Mutating a minibinder against a Streptomyces DUF6082 family protein

Target sequence: MRAARLSLSVQNRQARADQVQGIRSYYLELVRLELDDMPLFQPVWGDTDIVDPHEQKRHVYADLMMNYAWMGFEIGTIRESLLRDMLAGMFTGEAGRHYWSRAHTSWIASSSGSRVGRRFLAVVGEEHARAVASGPPTRSPLASRPPAVPGAGASPALRTSVGALIGLGAGLALGSLVRSRR

Starting binder, 68 residues: SPLEEFLEFLRRLVPKRRRKHARRGGSARPFSSFSDFMFDFMNNIDDDDDAEDLNRLQRLMQAIFSSQ

Computed backbone of the complex, before any changes:
Amino acid sequence: MRAARLSLSVQNRQARADQVQGIRSYYLELVRLELDDMPLFQPVWGDTDIVDPHEQKRHVYADLMMNYAWMGFEIGTIRESLLRDMLAGMFTGEAGRHYWSRAHTSWIASSSGSRVGRRFLAVVGEEHARAVASGPPTRSPLASRPPAVPGAGASPALRTSVGALIGLGAGLALGSLVRSRR
Amino acid sequence: SPLEEFLEFLRRLVPKRRRKHARRGGSARPFSSFSDFMFDFMNNIDDDDDAEDLNRLQRLMQAIFSSQ
Repeated sequence: MRAARLSLSVQNRQARADQVQGIRSYYLELVRLELDDMPLFQPVWGDTDIVDPHEQKRHVYADLMMNYAWMGFEIGTIRESLLRDMLAGMFTGEAGRHYWSRAHTSWIASSSGSRVGRRFLAVVGEEHARAVASGPPTRSPLASRPPAVPGAGASPALRTSVGALIGLGAGLALGSLVRSRR
Repeated sequence: SPLEEFLEFLRRLVPKRRRKHARRGGSARPFSSFSDFMFDFMNNIDDDDDAEDLNRLQRLMQAIFSSQ
């Protein structure tokens, strides 16, 4: 009985890990659907302080960037120096700072007590605090965006998001999460 | 349609997950996008009801994209 119970427990954990990985394979597709039709998804979230559709889309982009940064940091493809550069760029702008003001409590509550999770959140908090101390936010992190280069004005979040979208499907991130939450 | 079923299911599921999130010390009104909702849900499967919700969510996602 005890051996059979332990074997079933291992099977349940493996089945959950496989399920989580399967859901991750649809994750980017669903976020793309949401970004392409924000009003369709709005009733799911209900009343929100963000009424402006453009502001809501910026919030969703910031959230996707944070999830990309987390997954890359957890599996080691985004090292701390790159993470700090990405966050510094994000927190230069008003939308990024407002995102973190709304989201940080939830990030803390959603992260279990992993060492990597605590380090990630510490770095995010440090870069947010540094940006706030530097002065008021800008409307555009690339205020000189009109110079010459089409697409060079793309936000760090957008550039990073393309990389994340290609890299998602990472069983490594899901596997790490499952193993770290025993 | 599968997408309509998925969205209807989310509308019932999100309030349940918000309550569980608040009990962990989080905001009373979290989740403003699919991305942060899924991050919280996948990290916090606590009982058989949560596991069944995840099963149904997965089936609905598969239905949306398997018609390709």

The site on this DUF6082 family protein was mostly helical. The binder's first helix lay against target L30, L40, F41 and P43 to W45. Its second helix reached target Y27, D63, W70, W107 and S110, and its third followed the face running from target Q19 to L33. All structures and binding outcomes here were predicted, not measured. Each mutant was made from and compared with the parent, meaning the best design up to that point.

1. Introducing R24K+S35A into the binder decreased its predicted affinity. Binder R24 had hydrogen bonded to the backbone of target A109, whereas the shorter lysine found no steady partner. Alanine at 35 still touched target Y27 and D63 but lacked the hydroxyl that had bonded to Y27. Binder D40 also let go of target S110. Either mutation could have been responsible, and neither was kept.

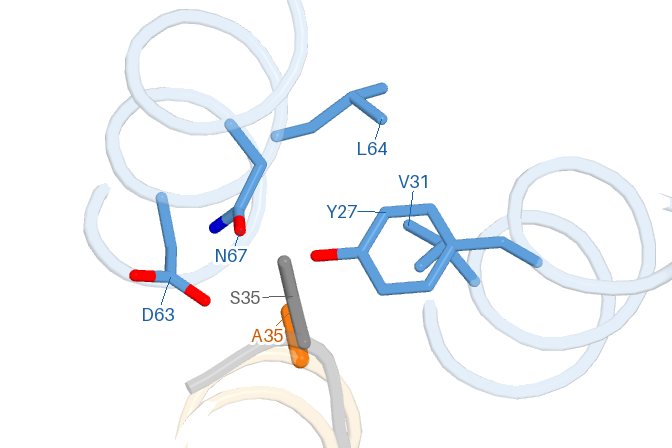
S35A near target Y27, D63 and N67, with the old side chain gray, the new one orange and target residues blue. The close-ups each come from a single predicted structure, whose polar contacts are dashed; only those that persist from model to model count as bonds in the text.

2. Modeling suggested that, with R11E+F39H+A51E, the binder gained affinity. Binder position 11 stayed against target P43 and V44 despite the charge reversal. In helix 2, H39 kept the phenylalanine's contacts with target W70 and W107 and added a hydrogen bond to target S111. In helix 3, A51 had only grazed target R16, but E51 formed a salt bridge with it. The new polar pairings plausibly helped, though their shares could not be separated. This mutant became the parent.

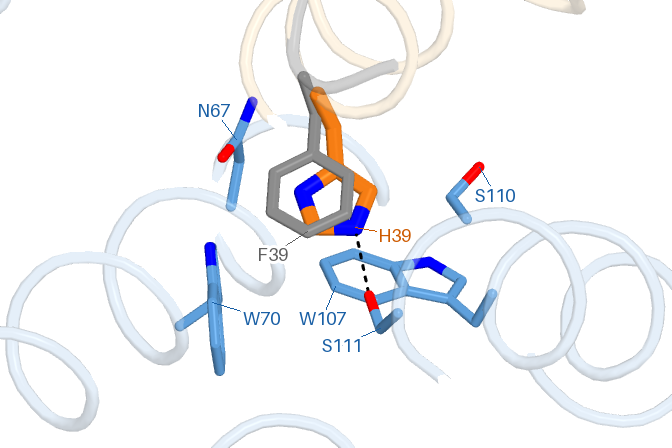
F39H beside target W70, W107, S110 and S111.

3. Once F31M+F34Y was in the sequence, predicted affinity was much lower. The ring of binder F31, in the loop before helix 2, had rested on target W45, which methionine hardly reached. Y34 kept the nonpolar neighbors of F34 but lost its backbone hydrogen bond to target E34. The binder shifted, and its S32 and S33 lost contacts with target H59 and V60. The added hydroxyl may have fitted poorly, or the loop may have needed its ring. The parent stayed.

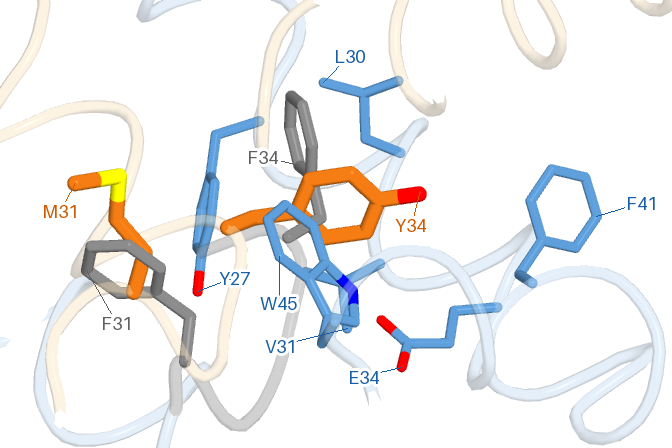
F34Y and F31M around target Y27, L30, E34 and W45.

4. S33K+F34Y+Q62I was worth a look, because it severely impaired modeled binding. The small binder S33 had sat against target V60 and hydrogen bonded to target D63. Lysine merely touched D63, with no salt bridge. Y34 lost target Y27 and the backbone bond to target E34, while I62 met target Y26 as glutamine had. Tyrosine at 34 had now appeared in two large losses, though never alone. Nothing was carried forward.

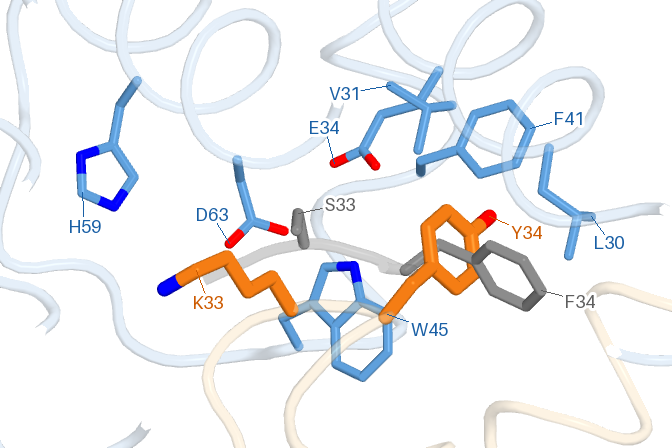
F34Y and S33K with target L30, E34, W45, H59 and D63.

5. Next came F6I+L7Y, which was predicted to hurt binding badly. In the parent's first helix, F6 had covered target L30, and L7 had nestled against target L40 and F41. The mutant could not be placed reliably on the target, so its contacts offered no explanation. A smaller, branched residue beside a bulkier, more polar one may have spoiled the hydrophobic fit. It was dropped.

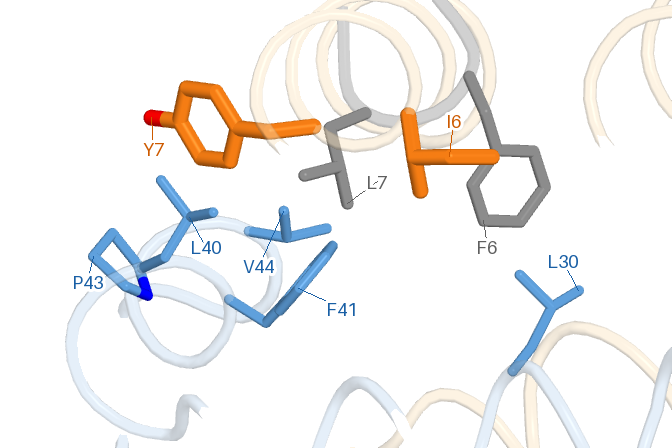
L7Y and F6I near target L30, L40 and F41.

6. Incorporating F34L+M61S reduced predicted affinity. Leucine at binder position 34 retained target L30, W45 and the backbone bond to target E34, but traded Y27 for V31. In helix 3, M61 had spanned target I23, Y26 and L30, whereas serine reached only Y26. Binder Q58 also lost target Q19. Less coverage of this greasy face was a likely cost, and the parent was retained.

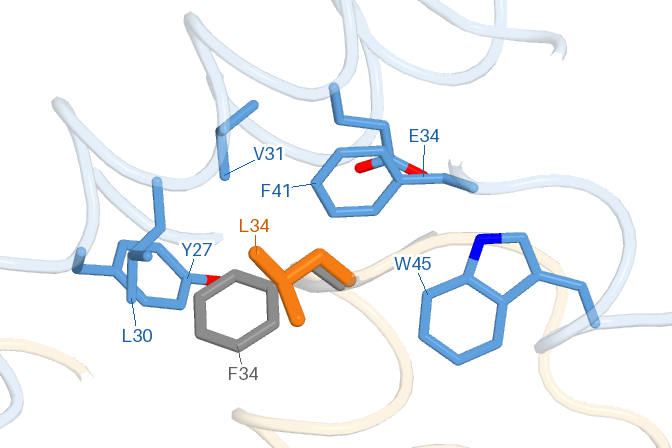
F34L among target Y27, L30, V31 and W45.

7. Introducing S33R+E51D decreased the binder's computed affinity. Aspartate preserved the salt bridge to target R16. Arginine at 33 lay along target H59 and D63 but gave up serine's hydrogen bond to D63 and its contact with target V60. As in the lysine mutant, neighboring binder F31 and S32 lost target W45 and H59. That suggested a long side chain disrupted this loop, even with an opposite charge nearby. Both mutations were discarded.

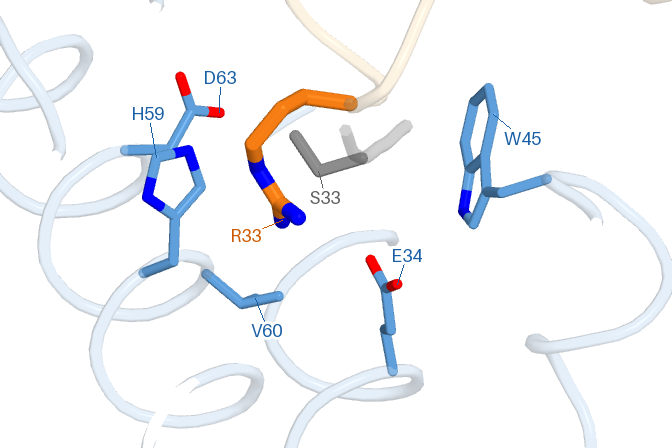
S33R beside target H59, V60 and D63.

8. Modeling suggested that the binder lost a great deal of affinity with M42F+F65K. F42 kept the methionine's contacts with target V20 and I23 and also reached target R24. Binder F65, late in helix 3, had spread across target Y26, E29, L30 and L33, but lysine kept only Y26. Uncovering those leucines seemed the likelier problem, although the rigid ring at 42 could have contributed. The parent was unchanged.

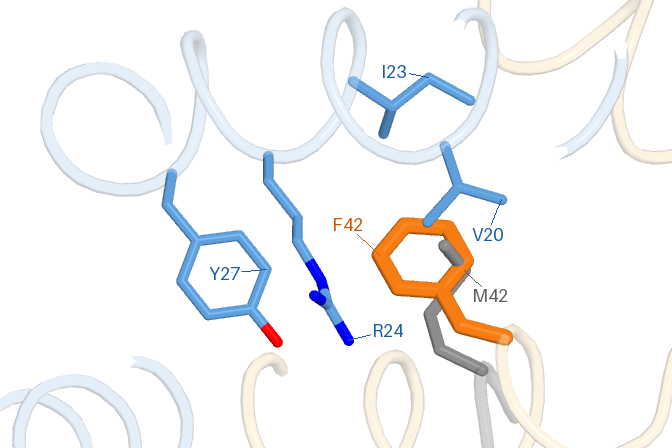
M42F against target V20, I23 and R24.

9. With F34N+F37Y+F65A in the sequence, expected affinity was far lower. Binder F34 had contacted target Y27, L30 and W45, binder F37 had leaned on W45, and binder F65 had covered the patch around target Y26 and L33. No trustworthy binding mode emerged for the mutant. Removing two rings and making another more polar probably cost too much hydrophobic contact. None of these was kept.

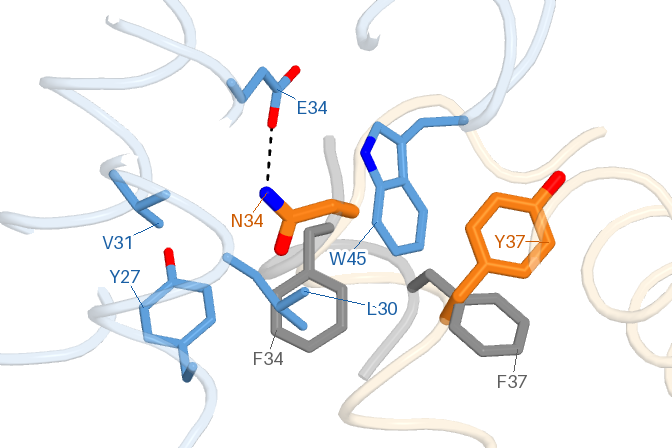
F34N and F37Y near target Y27, L30 and W45.

10. E11K+E51W deserved a look, because it improved predicted binding. Lysine touched target P43 and V44 just as arginine and glutamate had, suggesting that this contact relied on the side chain's carbon stem. W51 gave up the salt bridge but laid its broad ring against target R16, Q19 and V20, while binder D48 took over the pairing with R16. Binder Q58 lost target Q19. Extra burial with a replacement salt bridge could explain the gain, though W51 was not tested alone. This became the new parent.

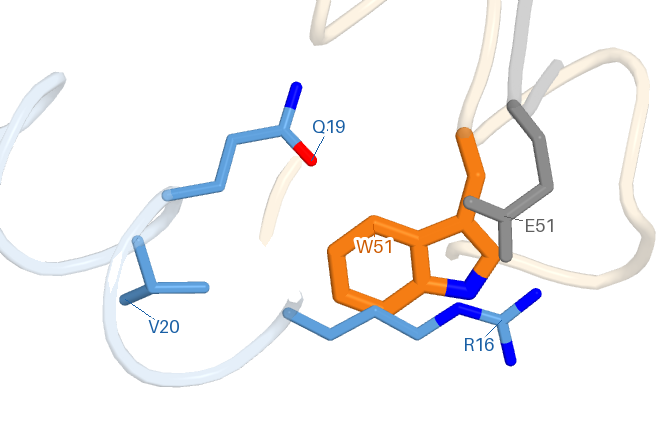
E51W beside target R16, Q19 and V20.

11. Then there was L3I+F31I+S33N, which hurt modeled binding severely. Binder L3 and F31 had sat against target L40 and W45, respectively, and the isoleucines only brushed those residues. N33 preserved the contact with target V60 and the hydrogen bond to target D63. Farther away, binder H39 and D40 lost their bonds to target S111 and S110. The branched replacements may have fitted their hydrophobic partners poorly. The parent stood.

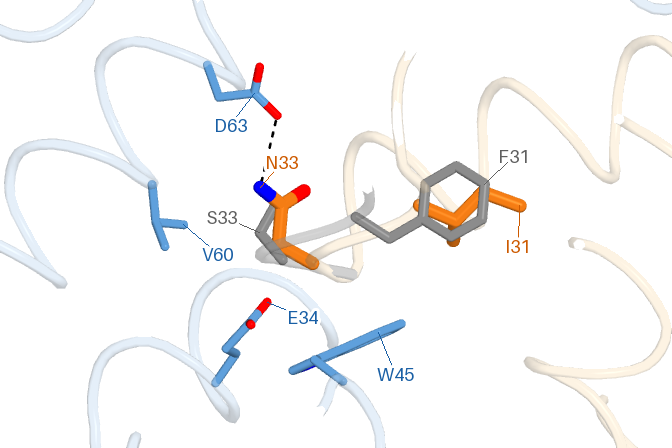
S33N and F31I with target W45, V60 and D63.

12. Incorporating L7M+D40N+F65Y sharply reduced predicted affinity. M7 kept target L40 and F41 but lost V44, and N40 still hydrogen bonded to target S110. Y65 held target Y26 and E29 but left L30 and L33, perhaps because its hydroxyl suited the leucines poorly. Helix 1 contacts also rearranged, with binder V14 and R18 losing target W45. These conservative-looking mutations were not kept.

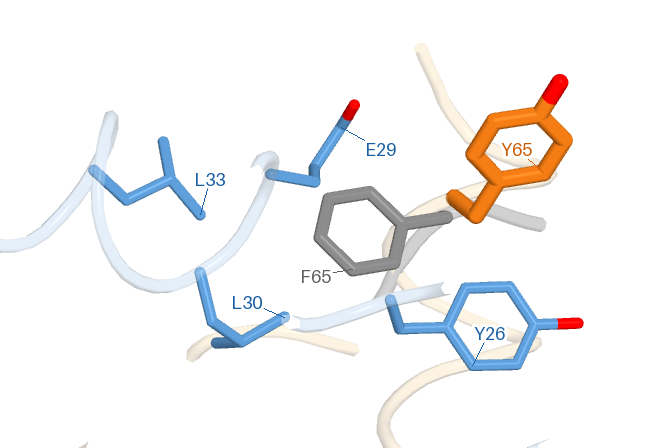
F65Y near target Y26, E29, L30 and L33.

13. Introducing L3W+N44Q greatly decreased computed affinity. Tryptophan extended binder position 3 from target L40 to L33 and F41 as well. Q44, in the loop after helix 2, moved its hydrogen bond from the backbone of target S110 to that of A109. Meanwhile, binder N43 left target W70, and binder W51 left target V20. The larger residues may have pushed the rest of the interface out of place. The parent remained.

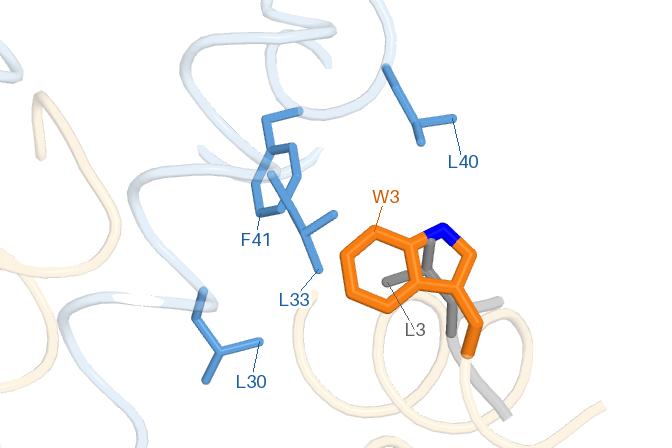
L3W among target L30, L33, L40 and F41.

14. Modeling suggested that the binder lost much of its affinity with R29Y+P30L. These loop positions scarcely met the target in either form: 29 went from skimming target D47 to skimming target D49 and R102, and 30 stayed near target S106. The contacts did not explain so large a drop. Proline may have helped shape the loop leading into binder F31 to S33. The mutant was dropped.

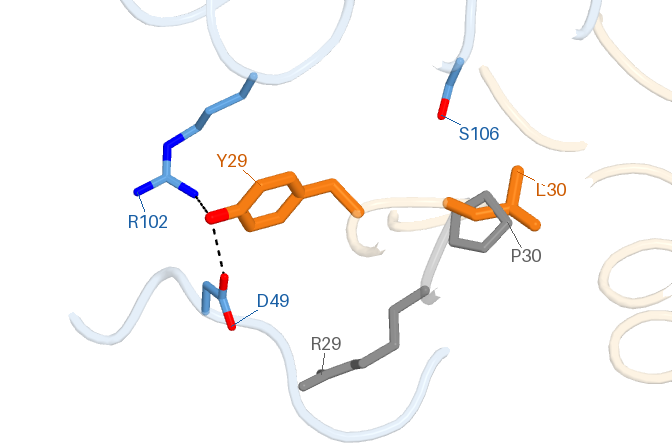
R29Y and P30L near target D49, R102 and S106, with the old binder overlaid on the new pose.

15. Once P30L+Q58S+Q62R was in place, predicted affinity was lower. Binder L30 had no lasting target contact, where proline had grazed target S106. S58 and R62 still touched target I23 and Y26, respectively, although binder L54 lost target Q19. These small changes gave no clear cause. Both P30L mutants had fallen behind, consistent with a structural role for the proline. The parent was kept.

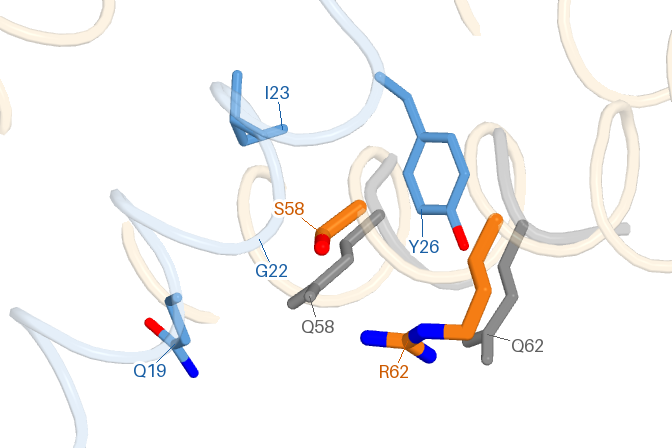
Q58S and Q62R along target Q19, I23 and Y26.

The best design was mutant 10, which carried R11K+F39H+A51W relative to the start. It had a confidently modeled interface and was predicted to bind far better than the starting binder.

Final sequence: SPLEEFLEFLKRLVPKRRRKHARRGGSARPFSSFSDFMHDFMNNIDDDDDWEDLNRLQRLMQAIFSSQ

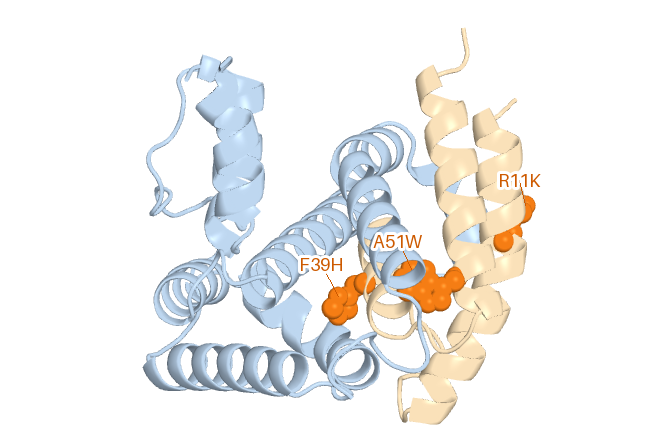
The final complex, with the target pale blue, the binder pale orange and side chains that differ from the start as orange spheres.

Since mutations always came in groups, the preferences at single positions remain inferences. The predictions favored a closely fitted hydrophobic core. Binder L3, F6 and L7 covered target L30, L40, F41 and V44, binder F31 and F37 met target W45, and binder F34 met target Y27 and L30. Binder M61 and F65 covered the stretch from target I23 to L33. Mutants that shrank these residues, added polar groups or enlarged L3 all fared worse.

Around that core, the predictions favored small polar residues at binder 32 and 33 facing target H59 and D63, and arginine at binder 24 reaching target A109. They also favored a ring able to hydrogen bond at binder 39, beside target W70, W107 and S111, and a large aromatic at binder 51 over target R16, Q19 and V20, with an acid nearby to pair with R16. Binder position 11 appeared to accept a long side chain of either charge. The changes to avoid, on these predictions, were long basic residues at binder 33, tyrosine at 34 or 65, and replacement of P30.